# Fitting a helical minibinder to CheW

This site on the chemotaxis protein CheW, from Clostridiaceae, posed a problem of mixed chemistry. Its strands and loops presented valines, prolines and isoleucines alongside acidic side chains and polar backbone groups. Covering nonpolar surface is generally favorable, but stripping water from polar groups is costly unless they find new partners.

Target sequence: MNANVENNKQYVIFKLEDEFYGVPITFVETIEKVTEITRVPNSPHYVKGVINLRGEVVPVIDLRRRFQFQDKELTEESRIIVLALEDINVGFLVEGSSEVLTIEPDDIDKTTNFVNSFDDDYISGIGKVKDRMIIIVNIYKILGIEAN

Starting binder sequence: SESEAERLEQMLKTLEQIAEMYFAGSDEDDDEAEKKSARRALKAFYLLLFFAGLPPEAIRKAMERLTKLAVKFRERKREERRRRRRRRQ

Here is the predicted structure of the unmutated complex.
């Protein structure tokens, strides 16, 4: 495909628990290999700590813990997806991320209910592309902050 | 077992240590870029305090301490740049 696709249809794909998730590419600053994460005592269980990203302090959310999955050891495929919200940089620690997919709005089902144990508010919809199911996340709900 | 005030102080000491490492270790010579970086670090610390579920008044007081620390390090960096300019002349 030679034409540029509107960024609001593009999703960075990441992996958790053998499922594929998507976050809008317009929020993504960069994707980094996992570096040493500095613990912050007395932070919530789902806050892994902070990283030094080229001199900037970036808090890192452990998405496995946020979604109440069991802990897993980090691997060479583990990544930190650094999001740039208007005045906040924050990282999502994920099991892998190597793809960007275009998902048409008509291919996103926002009415699907989930039977899983985590809060459905973290999920904004289910996208289908090339017979793959992509769970679209709600960044603001994951962070517990208000959208602008 | 620890009181809430003791937990807050322990968390704040850690955030201050992180600030010292990141601000003191910066090689940035551009004052405006350094100001922006410091502002982003303070927002990151605010977010960490928010995640900890602290009451708004406690967050406000913690941010006052962290802001003063950031100002202190920016002044130290400005003085260091002045000394480097004098040595080059």

The 89-residue binder engaged CheW with two helices. Helix 1 ran from the target's T38–N42 loop to its strands around V50 and V57, while helix 2 reached target E56, P59, D87 and P44. All structures were predicted, and effects on binding were scored by computer rather than measured. Each round made substitutions in the current lead, the best binder up to that point.

## Round 1: R7H, T14L, Y22F

With R7H, T14L and Y22F, predicted affinity fell sharply, and the starting design was retained. In helix 1, R7 had made a backbone hydrogen bond with target N42, T14 had rested on target P41, and Y22 had hydrogen-bonded to the backbone of target I51 and N52. The variant could not be placed reliably, so the cause remained unclear.

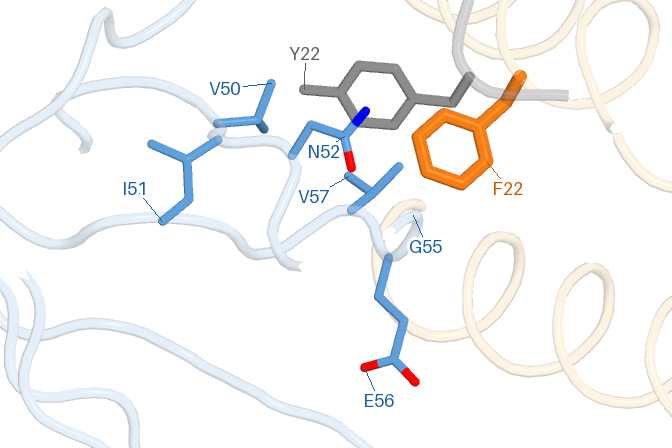
Y22F near target I51, N52 and V57, with the old side chain gray, the new one orange and target residues blue. Throughout, dashed lines are the polar contacts of just the one model drawn; the text follows the consensus of the predictions, so the two can differ.

## Round 2: F51L

F51L improved the modelled interface and was carried forward. On helix 2, F51 had contacted target P44, V47, I61 and L143, whereas leucine kept only P44. The shorter reach did not itself explain the gain, although a smaller, aliphatic side chain may have let the helix settle more comfortably.

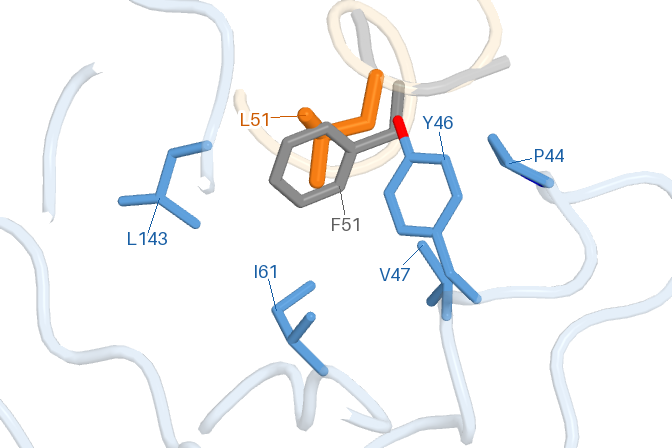
F51L among target P44, V47, I61 and L143.

## Round 3: R40H

R40H left predicted affinity about level and was not kept. On helix 2, a salt bridge to target E56 became a hydrogen bond. Since histidine is mostly uncharged at neutral pH, a full positive charge seemed unnecessary here.

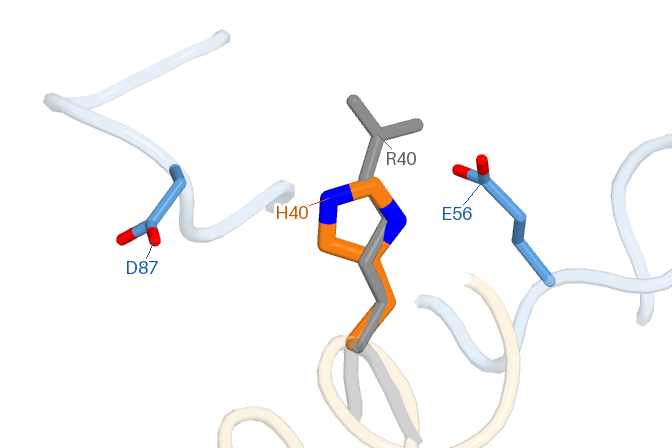
R40H beside target E56 and D87.

## Round 4: T14V, K43A, L47F

Together, T14V, K43A and L47F scored much like the current lead, which stayed in place. Valine preserved the contact with target P41, while A43 gave up the salt bridge to target D87. L47 had only grazed target P59 and I88, but phenylalanine lay against both and reached target V90, L143 and I145. Added nonpolar burial may have offset losses from the other substitutions.

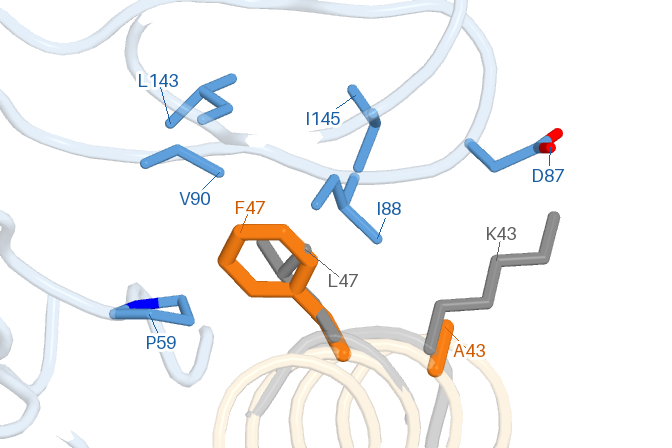
L47F and K43A near target P59, D87, I88 and I145.

## Round 5: Q10L, L15Y, I18T

The modelled interface deteriorated greatly under Q10L, L15Y and I18T, and they were discarded. These helix 1 positions had supplied a hydrogen bond to target N42, packing on target V40, and packing on target T38 and V50, respectively. No dependable binding geometry emerged. The missing amide, extra bulk or added polarity could each have contributed.

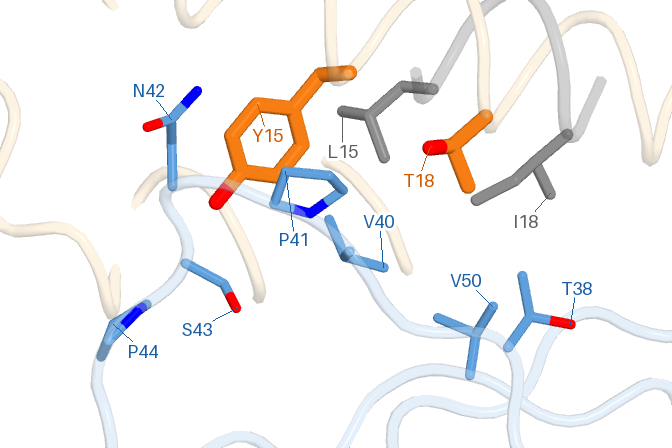
I18T and L15Y near target T38, V40 and V50.

## Round 6: A52L

A52L was inferior by the score and was dropped. Alanine had sat at the fringe of target N42 and P44, whereas leucine pressed against target V40, S43 and P44. Some contacts formed elsewhere, but binder M11, A41 and A44 lost theirs with target V40, V57 and P59, respectively. The larger side chain probably disturbed the seating of both helices.

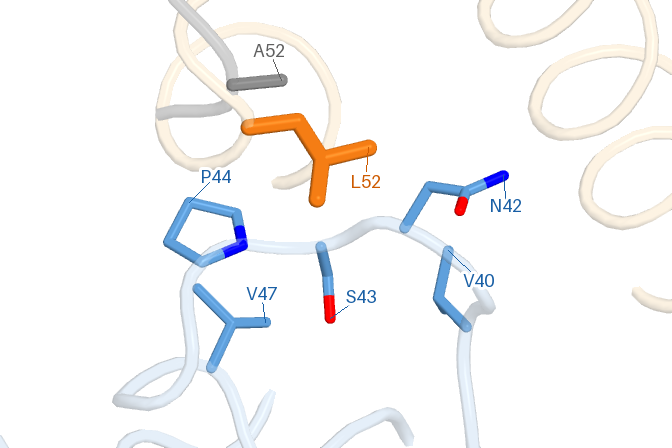
A52L facing target V40, S43 and P44.

## Round 7: K43Y, L51I, A52G

Predicted affinity fell steeply with K43Y, L51I and A52G, leaving the current lead unchanged. The set removed the charge paired with target D87, altered the branching beside target P44, and put flexible glycine into helix 2. Without a trustworthy model of the complex, these effects could not be disentangled.

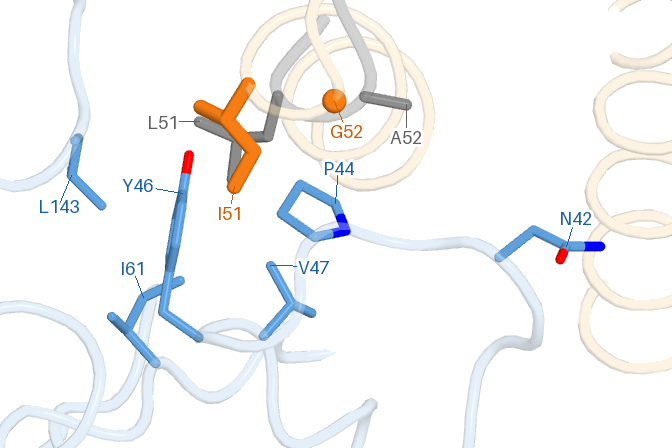
L51I and A52G near target N42, P44 and V47.

## Round 8: Y22F

On its own, Y22F made little difference to the score and was not adopted. Removing the hydroxyl ended hydrogen bonding to the backbone of target I51 and N52, but the ring lay against target N52, E56 and V57. The hydroxyl appeared dispensable, suggesting that the loss in round 1 involved R7H, T14L or the combination.

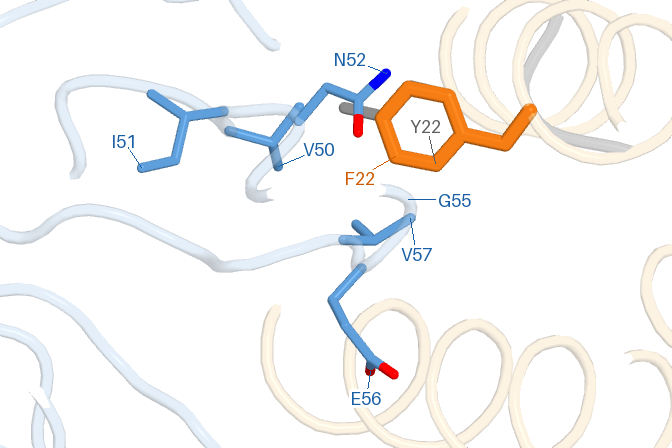
Y22F beside target N52, E56 and V57.

## Round 9: T14V, Y22F, S37A

Predicted affinity held roughly steady with T14V, Y22F and S37A, so none was retained. V14 still met target P41, and F22 packed as in round 8. Binder S37 had only brushed target G55 and E56, and alanine made no lasting contact. All three hydroxyls seemed expendable in this design.

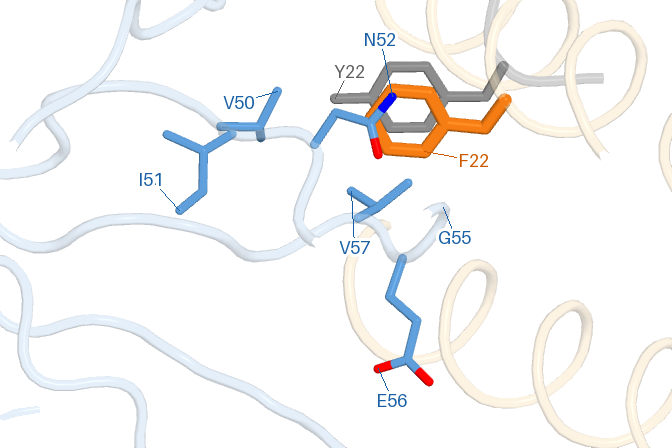
Y22F near target I51, N52, G55 and V57.

## Round 10: L47S

L47S proved far inferior by the score and was rejected. Although leucine had made only glancing contact with target P59 and I88, the serine variant had no reliable placement. A small polar residue may have left this nonpolar patch uncovered or weakened helix 2. Sparse contacts had been a poor guide to the position's importance.

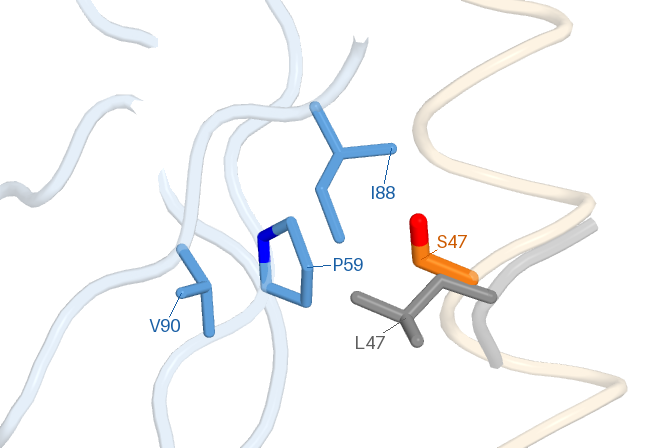
L47S opposite target P59, I88 and V90.

## Round 11: R7W, I18A, A44E

R7W, I18A and A44E caused a large fall in predicted affinity and were set aside. R7 had engaged target N42, I18 had covered target T38 and V50, and A44 had fitted against target V57 and P59. Forcing a carboxylate onto that last, nonpolar surface was plausibly costly, but the new complex was too uncertain to interpret, and no substitution was isolated.

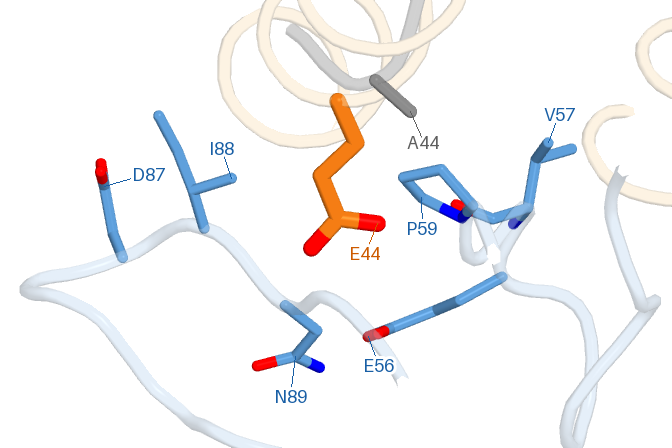
A44E near target E56, V57, P59 and D87.

## Round 12: R7K, K43A, L47F

Predicted affinity rose with R7K, K43A and L47F, and all three entered the current lead. K7 stayed against target N42, though without the backbone hydrogen bond in this comparison. A43 again surrendered the salt bridge to target D87, while F47 spread across target P59, I88, V90, L143 and I145. Round 4 had shared these two substitutions without a gain, so introducing K7 or keeping T14 apparently mattered. The contacts did not show why.

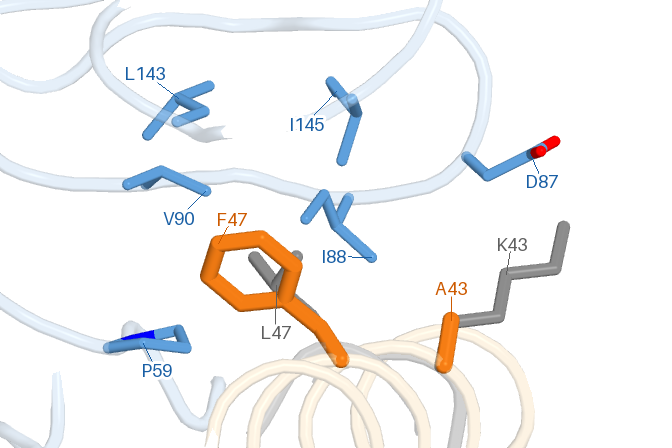
L47F and K43A beside target D87, I88, V90 and L143.

## Round 13: E2M, S26L, L54F

The loop substitutions E2M, S26L and L54F were jointly superior by the score and were kept. Positions 2 and 54 had no persistent target contact before or after. L26 just reached target G55, while binder S37 lost a hydrogen bond to that residue's backbone. These changes offered no clear explanation.

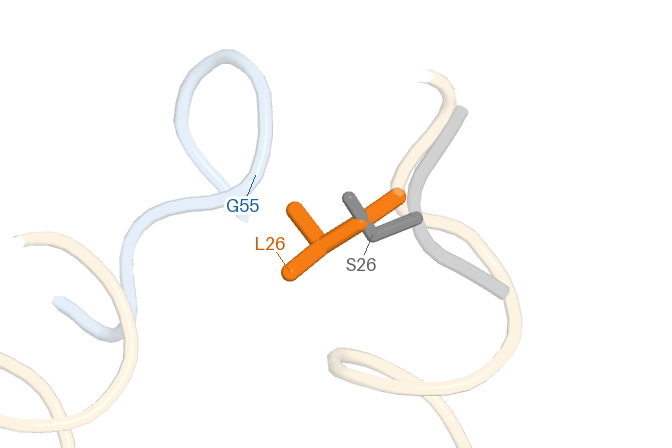
S26L near target G55.

## Round 14: L15V, R40K, F45A

After L15V, R40K and F45A, the modelled interface rated about the same, and the current lead stood. V15 drew back from target V40, K40 touched target E56 without a salt bridge, and A45 no longer reached target V57. New contacts, including binder M11 with target S43 and binder T14 with target V40, may have compensated.

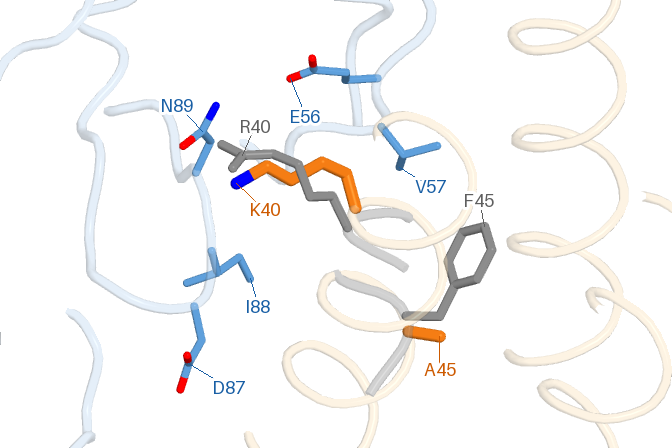
R40K and F45A near target E56, V57 and N89.

## Round 15: M21D, Y22L

The modelled interface improved with M21D and Y22L, and both were carried forward. Neither residue at position 21 engaged the target steadily. Leucine relinquished tyrosine's hydrogen bonding to target I51 and N52 and nestled against target G55 and V57, while binder S37 regained its bond to the target G55 backbone. A compact nonpolar side chain may have suited this surface, although D21 could also have contributed.

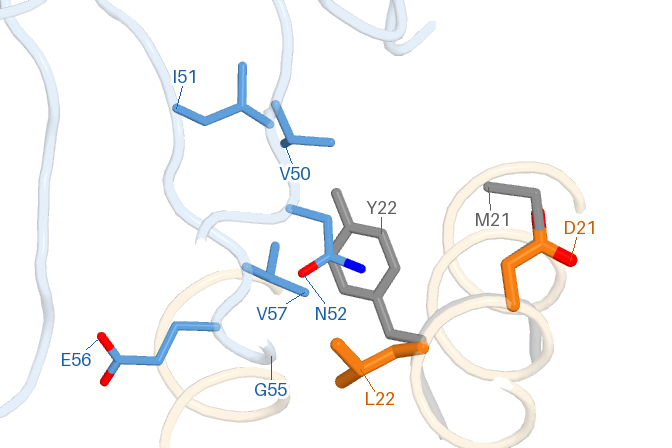
Y22L and M21D near target N52, G55 and V57.

## Round 16: T14G

T14G left predicted affinity essentially unchanged and was not taken up. Glycine scarcely reached target P41, where threonine had packed, but binder M11 gained contacts with target N42 and S43. Neighboring packing perhaps made up for the missing side chain.

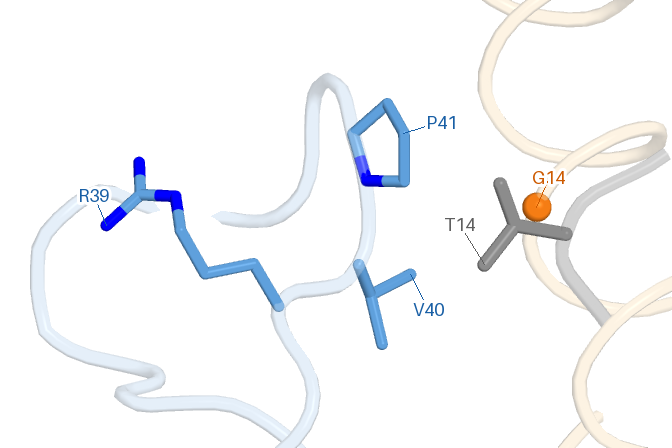
T14G beside target R39, V40 and P41.

## Round 17: R39G, L48Q

With R39G and L48Q, the modelled interface deteriorated severely, and the pair was abandoned. L48 had rested on target P59. Glutamine instead touched target V50 and hydrogen-bonded to target S43 and the target G49 backbone. Those bonds may not have repaid the cost of burying an amide. Binder position 39 had no stable target contact either way, but glycine there could have destabilized helix 2.

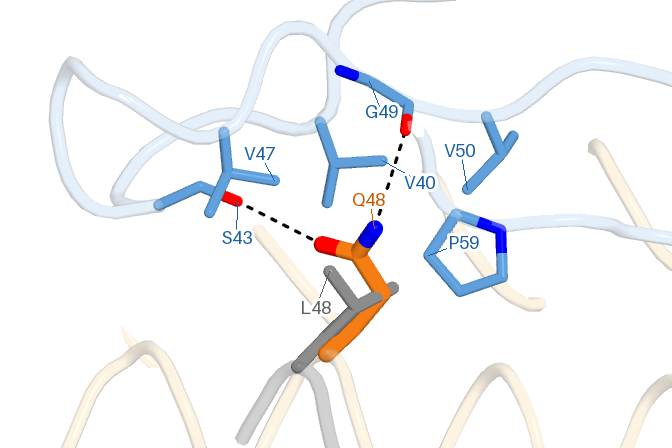
L48Q among target S43, G49, V50 and P59.

## What the predictions favored

The best design came from round 15 and was far superior to the start by the score, with a confidently predicted interface. It carried E2M, R7K, M21D, Y22L, S26L, K43A, L47F, F51L and L54F.

Final binder sequence: SMSEAEKLEQMLKTLEQIAEDLFAGLDEDDDEAEKKSARRALAAFYFLLFLAGFPPEAIRKAMERLTKLAVKFRERKREERRRRRRRRQ

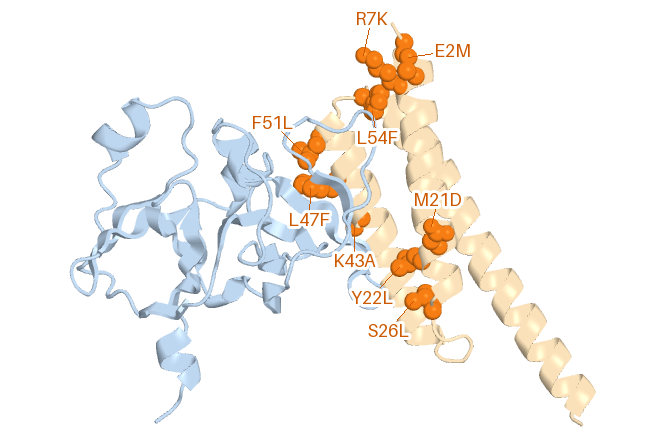
The final complex, with the target pale blue, the binder pale orange and side chains that differ from the start as orange spheres.

The predictions favored a nonpolar face with carefully sized side chains. On helix 1, M11, I18 and L22 covered target V40, V50 and V57. On helix 2, small A41 and A44 sat against target V57, and L48 met target P59. Position 47 called for a substantial hydrophobic residue facing target P59 and I88, whereas position 51 did better with leucine than phenylalanine, and position 52 with alanine than leucine.

Polar contacts bordered this face. In the final model, binder K7 and Q10 hydrogen-bonded to target N42, binder S37 bonded to target G55, and binder R40 paired with target E56. The salt bridges from positions 40 and 43 appeared negotiable, as did the side chains at 14 and 45.

The clearest things to avoid were serine at 47 and leucine's bulk at 52. Less certainly, because the evidence came from combined substitutions, the predictions favored keeping I18 large and nonpolar, keeping charged or polar groups out of 44 and 48, and avoiding glycine in helix 2.